# Designing a minibinder for an Lcl C-terminal domain

This site on an Lcl C-terminal domain-containing protein from Bacteroidota posed a problem of mixed chemistry. Its strands and loops set aromatic and aliphatic side chains among polar and charged groups, and a binder had to cover the former without stranding the latter.

Target sequence: MEIGEAYQGGIIAYILQPGDEGYDTKVTHGIIAAPVDQSTGIQWYNGSYTTTGVTGTALGTGQANTTAIVNSQGSGSYAAQLCNDLVLNDYDEWYLPSKDELNKLYLNREAIGGFLISVLYWSSTENAALYAWTHDLNGFQVFNIKDLRLRVRAVRTF

Starting binder, 64 residues with two helices: MEKVDWEEELAAIKEEERKALERLKNDKDITDEERKFARSQLYFTLNYMKSIARKMIAKDKAAQ

All structures and changes in binding came from computation, not experiment. Each variant was made from, and compared with, the best design so far. Edited positions always belong to the binder.

## 1. D29S, F44Y and Y48H

Loop residue Asp29 had no steady partner. In helix 2, Phe44 lay against target Phe140 and Val142, while Tyr48 met target Phe140 and hydrogen-bonded to Asp136. Together, the edits were predicted to improve binding greatly and were kept. Tyr44 and His48 preserved the packing, though not the hydrogen bond, and Ser29 grazed target Tyr49. These contacts did not explain the gain.

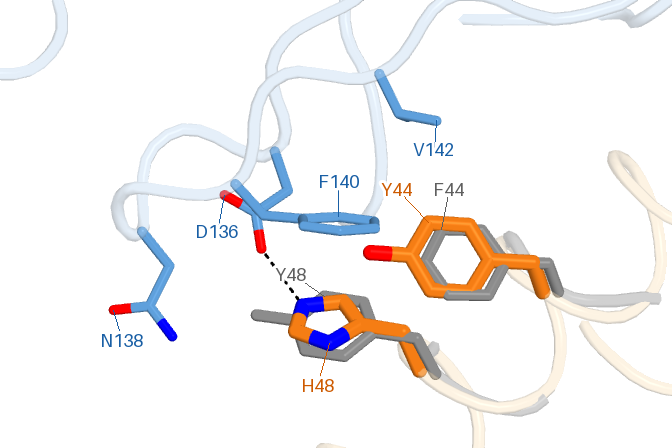
Y48H and F44Y beside target Asp136, Phe140 and Val142, with old side chains gray, new ones orange and target residues blue. Only one of the repeated predictions is pictured each time, with dashes for its possible hydrogen bonds; the text follows the consensus of the predictions, so the two can differ.

## 2. T45S and L46F

In helix 2, Thr45 touched target Leu120 and hydrogen-bonded to Asn144; Leu46 made no lasting contact. This variant was a far better predicted binder, and both edits were carried forward. Ser45 retained the hydrogen bond without the packing, and Phe46 brushed target Leu148. A smaller hydroxyl residue beside a larger hydrophobic one may have seated the helix better.

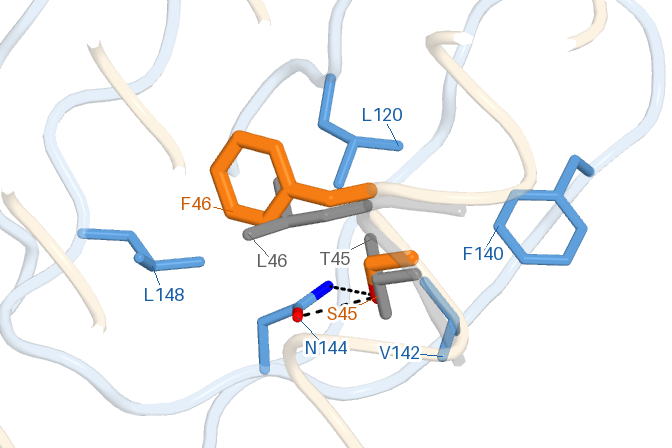
T45S and L46F near target Leu120, Asn144 and Leu148.

## 3. Q41N

Gln41 in helix 2 rested on target Phe143 and hydrogen-bonded to its backbone. Shortening it was predicted to be harmless, but was not adopted. Asn41 kept the bond and lost the packing, suggesting that this packing contributed little.

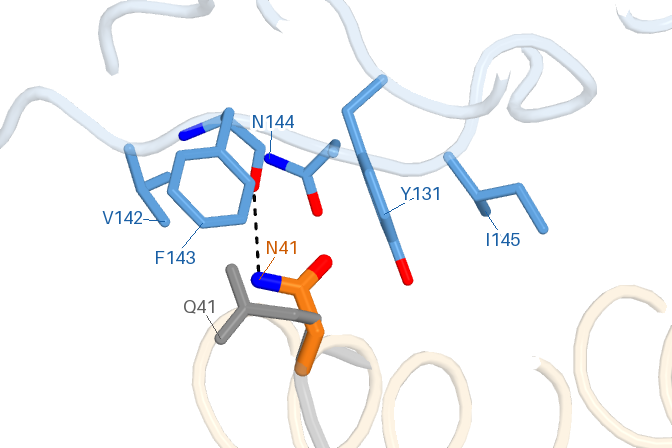
Q41N near target Tyr131, Phe143 and Asn144.

## 4. W6S

Trp6 in helix 1 covered target Ile117 and Ser118. With serine there, predicted binding was about the same, and tryptophan stayed. Ser6 had no steady contact, although binder Glu2 gained a salt bridge to target Arg151 while approaching the like-charged Asp37. The large ring appeared dispensable.

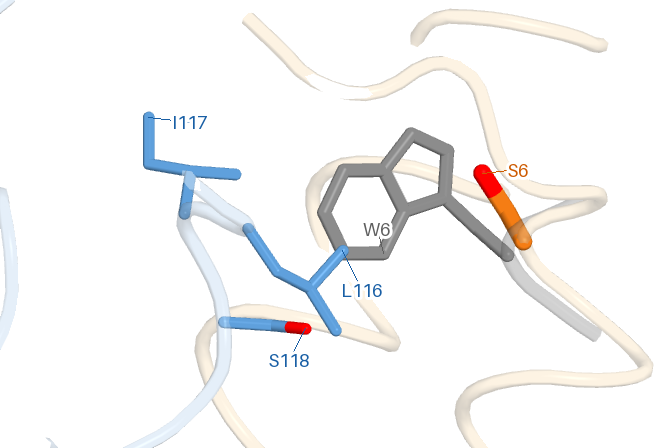
W6S beside target Leu116, Ile117 and Ser118.

## 5. I13L

Ile13 in helix 1 only just reached target Ser118. The edit was predicted to be neutral and was not retained. Leu13 skimmed target Ser118 and Val119, so both isomers were probably too peripheral to matter much.

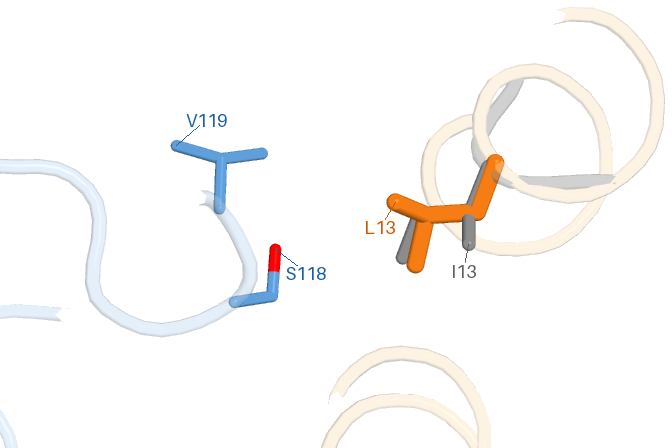
I13L next to target Ser118 and Val119.

## 6. R23Y, I30Y and H48M

Arg23 in helix 1 formed a salt bridge with target Asp147 and hydrogen-bonded to its backbone. Loop residue Ile30 touched target Tyr49. His48 lay on target Phe140 and by now also hydrogen-bonded to Asp136. The combination was predicted to impair binding severely and was dropped. The binder could not be placed reliably. Losing both aspartate interactions was a plausible cause, though no edit was tested alone.

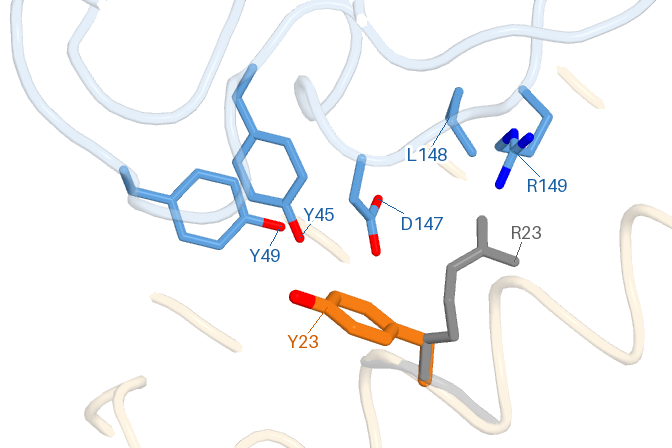
R23Y near target Tyr49, Asp147 and Arg149, with the variant laid onto the earlier design's pose.

## 7. W6Y

This edit replaced Trp6, still against target Ile117 and Ser118, with a smaller aromatic residue. It was predicted to be helpful and entered the best design so far. Tyr6 touched only Ser118, but binder Glu9, Leu42 and Phe46 gained packing against target Leu116, Ile145 and Leu148, respectively. Since serine had brought no gain, a medium-sized ring may have let the helices settle while preserving local contact.

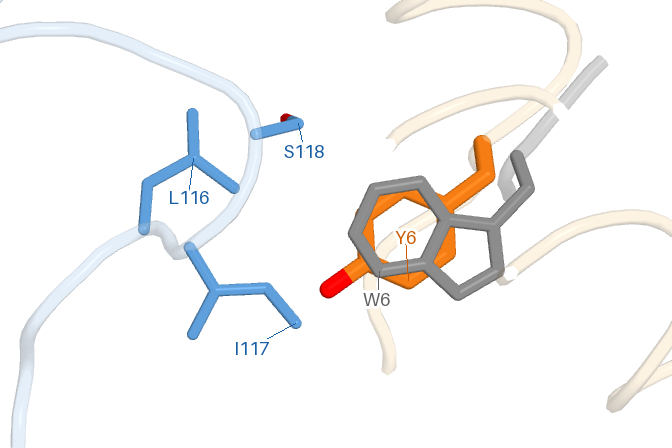
W6Y beside target Leu116, Ile117 and Ser118.

## 8. I13T, A20L and M56Q

In helix 1, Ile13 and Ala20 lightly touched target Ser118 and Leu148, respectively; Met56 in helix 2 leaned on target Ile117. The result, a poorer predicted binder, was set aside. Leu20 reached target Asp147 and Leu148, Gln56 stayed on Ile117, and Thr13 lost contact. Making two hydrophobic positions polar, or crowding the aspartate with leucine, may have outweighed the added packing.

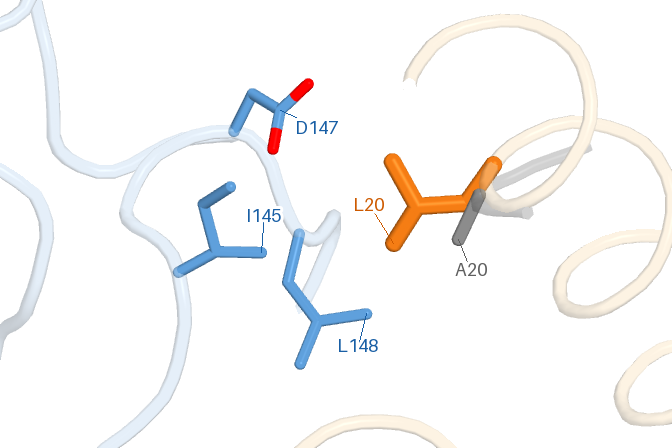
A20L near target Ile145, Asp147 and Leu148.

## 9. D27V, S29Y and Q41M

Loop residues Asp27 and Ser29 both grazed target Tyr49, while Gln41 held target Phe143. Predicted binding hardly moved, and the edits were not kept. Val27 settled against Tyr49, Tyr29 found no steady partner, and Met41 met Phe143 without a hydrogen bond. Binder Ile30, Glu34 and Ala38 also lost contacts, so gains and losses may have cancelled.

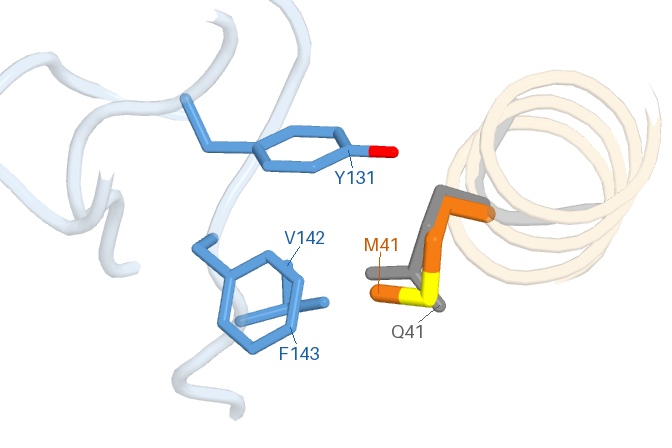
Q41M beside target Tyr131, Val142 and Phe143.

## 10. Y6V, R23E and A38L

Tyr6 touched target Ser118, Arg23 paired with target Asp147, and the backbone of Ala38 in helix 2 hydrogen-bonded to target Tyr131. These edits were predicted to be very harmful and were discarded. No dependable complex emerged. Glu23 may have been repelled by Asp147, and leucine may have been too bulky where the helix approached Tyr131.

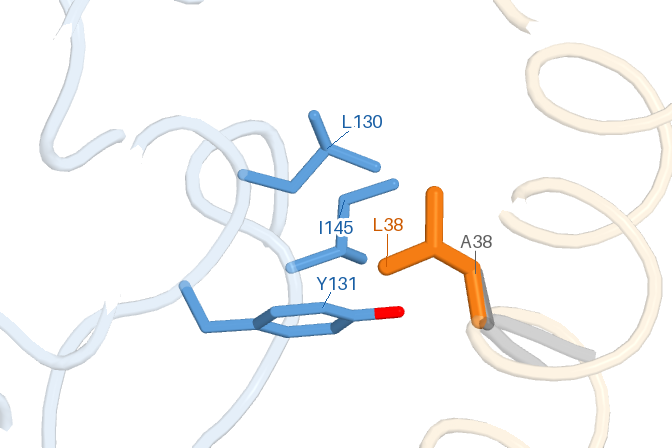
A38L near target Leu130, Tyr131 and Ile145, with the variant superimposed on the earlier design's pose.

## 11. E34W and M56G

Toward opposite ends of helix 2, Glu34 lay against target Leu130 and Met56 against target Ile117. Predicted binding was greatly impaired, and neither edit was kept. The binder's position was uncertain. Tryptophan might not have fitted beside Leu130, while glycine removed a packing side chain and could have loosened the helix.

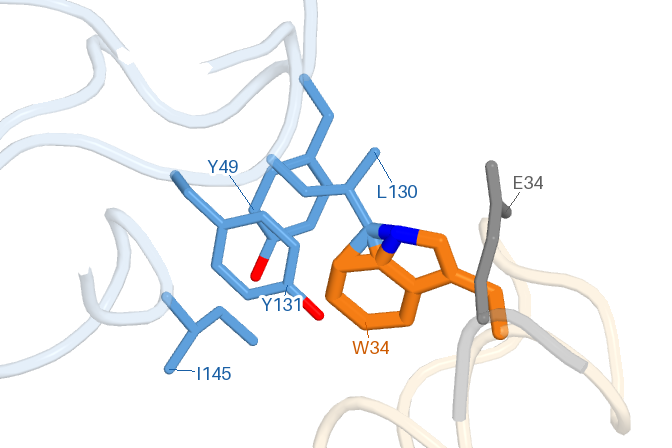
E34W among target Tyr49, Leu130 and Tyr131.

## 12. Q41T

Threonine replaced Gln41, the partner of target Phe143 and its backbone. The edit was predicted to be harmless, leaving the best design so far unchanged. Thr41 made only glancing contact with target Tyr131, Phe143 and Asn144, which suggested that even the hydrogen bond here was expendable.

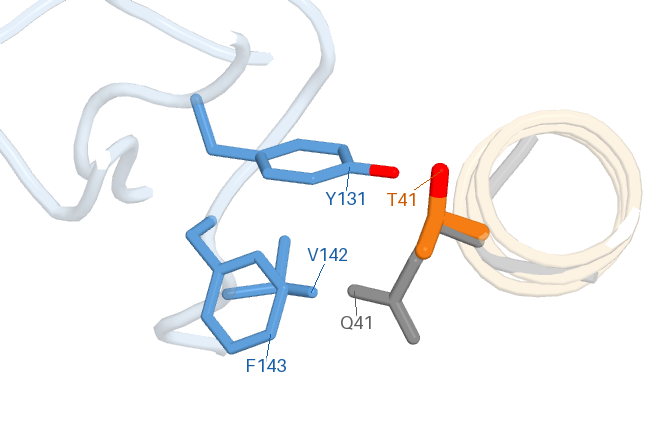
Q41T next to target Tyr131, Val142 and Phe143.

## 13. R23P, Q41M and M49T

Arg23 engaged target Asp147, Gln41 met target Phe143, and Met49 in helix 2 spanned target Ser118, Val119 and Leu120. This much poorer predicted binder was rejected. It had no convincing placement. Proline removed the charge and probably distorted helix 1, while threonine lacked methionine's reach. Q41M, tolerated in variant 9, seemed the least likely cause.

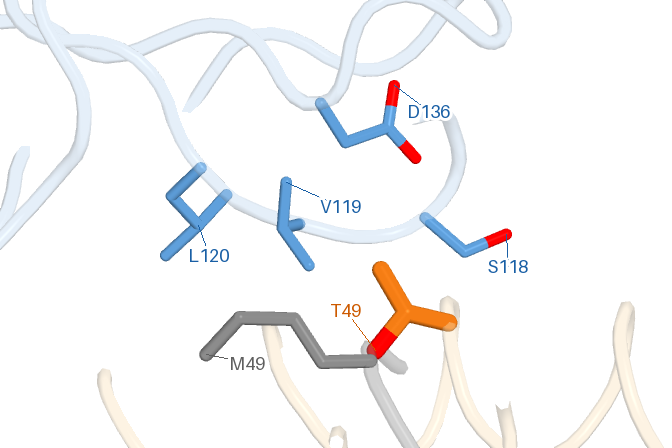
M49T near target Ser118, Val119 and Leu120.

## 14. E16Q, Q41N and H48Y

Glu16 in helix 1 brushed target Arg149, Gln41 contacted target Phe143, and His48 bridged target Asp136 and Phe140. The set was predicted to harm binding greatly and was not carried forward. No trustworthy contacts were available to explain this. Q41N alone had been harmless, pointing toward the other edits or their combination, although tyrosine had fitted at position 48 in the starting design.

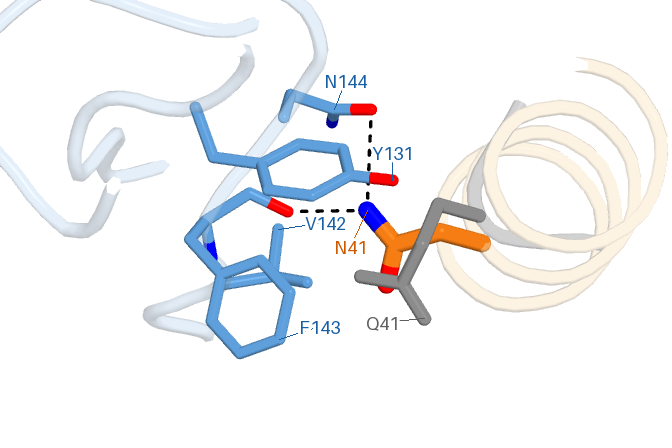
Q41N beside target Tyr131, Phe143 and Asn144.

## 15. E34W and A38M

Glu34 and Ala38, a helical turn apart, met target Leu130 and Tyr131, respectively. Enlarging both was predicted to impair binding sharply, so the originals stayed. The binding arrangement was unresolved, but the added bulk may have held helix 2 away from the target.

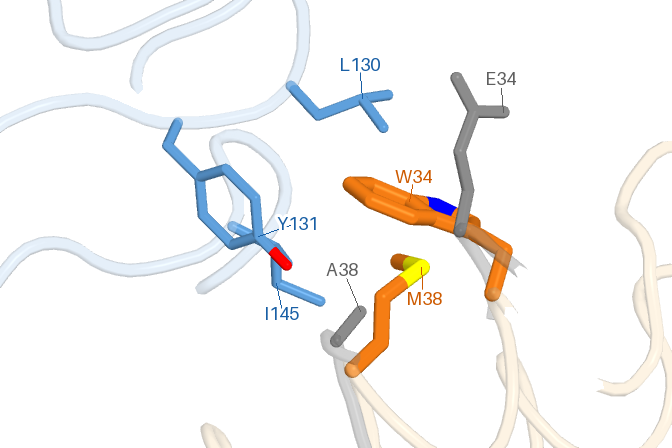
A38M and E34W near target Leu130, Tyr131 and Ile145.

## 16. S29L, E34I and H48Y

Ser29 skimmed target Tyr49, Glu34 touched target Leu130, and His48 engaged target Asp136 and Phe140. The variant was a far poorer predicted binder and was dropped. Its position on the target remained doubtful. Sharing H48Y with variant 14 cast suspicion on that edit, but branched isoleucine could also have suited helix 2 poorly.

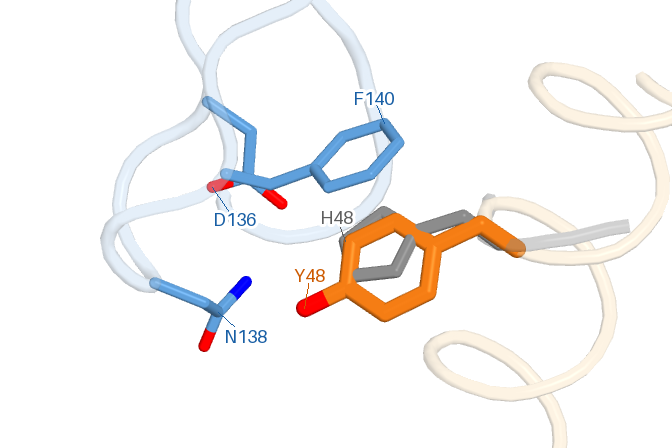
H48Y near target Asp136, Asn138 and Phe140, with the variant overlaid on the earlier design's pose.

## 17. E34Y and L42V

Along helix 2, Glu34 rested on target Leu130, and Leu42 on target Ile145 and Leu148. The pair was predicted to be highly harmful and was not retained. Tyr34 still reached Leu130, but Val42 only grazed target Asn144, Ile145 and Leu148. Looser hydrophobic packing by the shorter valine was a likely cause, despite a new contact between binder Leu24 and target Ile145; E34Y may also have contributed.

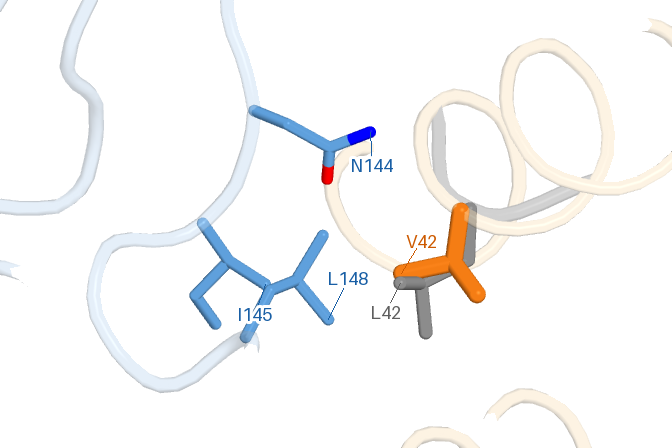
L42V beside target Asn144, Ile145 and Leu148.

## 18. E34Y, H48W and M49N

Glu34 contacted target Leu130, His48 target Asp136 and Phe140, and Met49 the target loop from Ser118 to Leu120. These edits were predicted to impair binding heavily and were discarded. No reliable interface was obtained. Tryptophan may have crowded the histidine's site, and polar asparagine probably matched Val119 and Leu120 poorly.

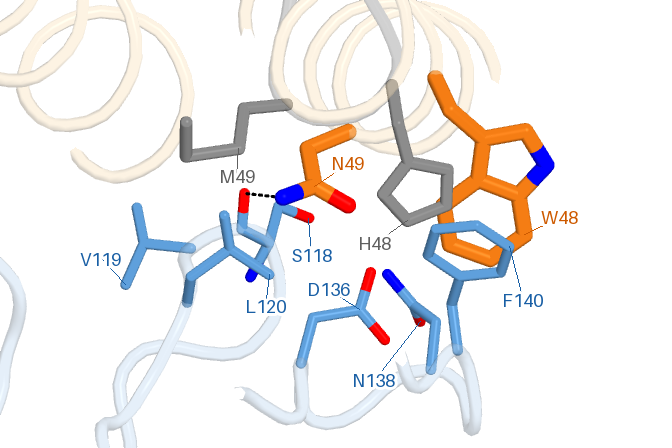
M49N and H48W near target Val119, Leu120, Asp136 and Phe140.

## The final design and what this target wants

Variant 7 was the best overall and a far better predicted binder than the start, carrying W6Y, D29S, F44Y, T45S, L46F and Y48H.

Final sequence: MEKVDYEEELAAIKEEERKALERLKNDKSITDEERKFARSQLYYSFNHMKSIARKMIAKDKAAQ

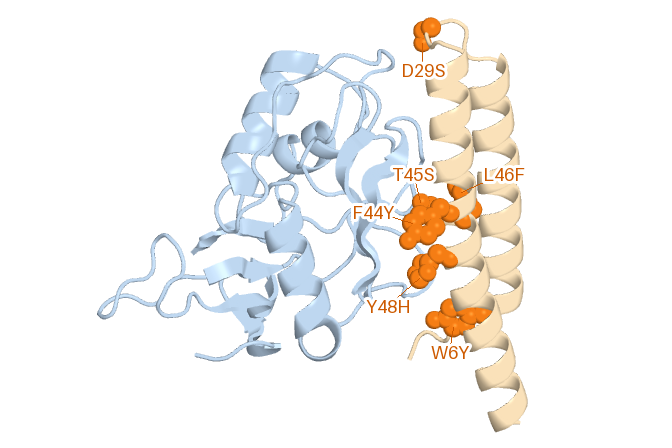
The final complex, with the target pale blue, the binder pale orange and side chains that differ from the start as orange spheres.

The predictions favored an interface carried mainly by helix 2. Its aromatic Phe37 covered target Tyr131 and Phe143, and Tyr44 covered target Phe140 and Val142. Hydrophobic Leu42 and Phe46 met the patch around target Leu148, while Met49, Ile52 and Met56 lined the target loop from Ile117 to Leu120.

They also favored matched polar partners: binder Arg23 for target Asp147, Ser45 for target Asn144, and His48 for target Asp136. Tyrosine at binder position 6 was the only gain traced to a single edit, while position 41 tolerated several side chains.

The predictions argued against removing the binder's positive charge at 23, placing bulky hydrophobic residues at 34 or 38, shortening Leu42, replacing His48, or exchanging Met49 and Met56 for polar or very small residues. Those cautions all came from combined edits, so the cost of each alone remained uncertain.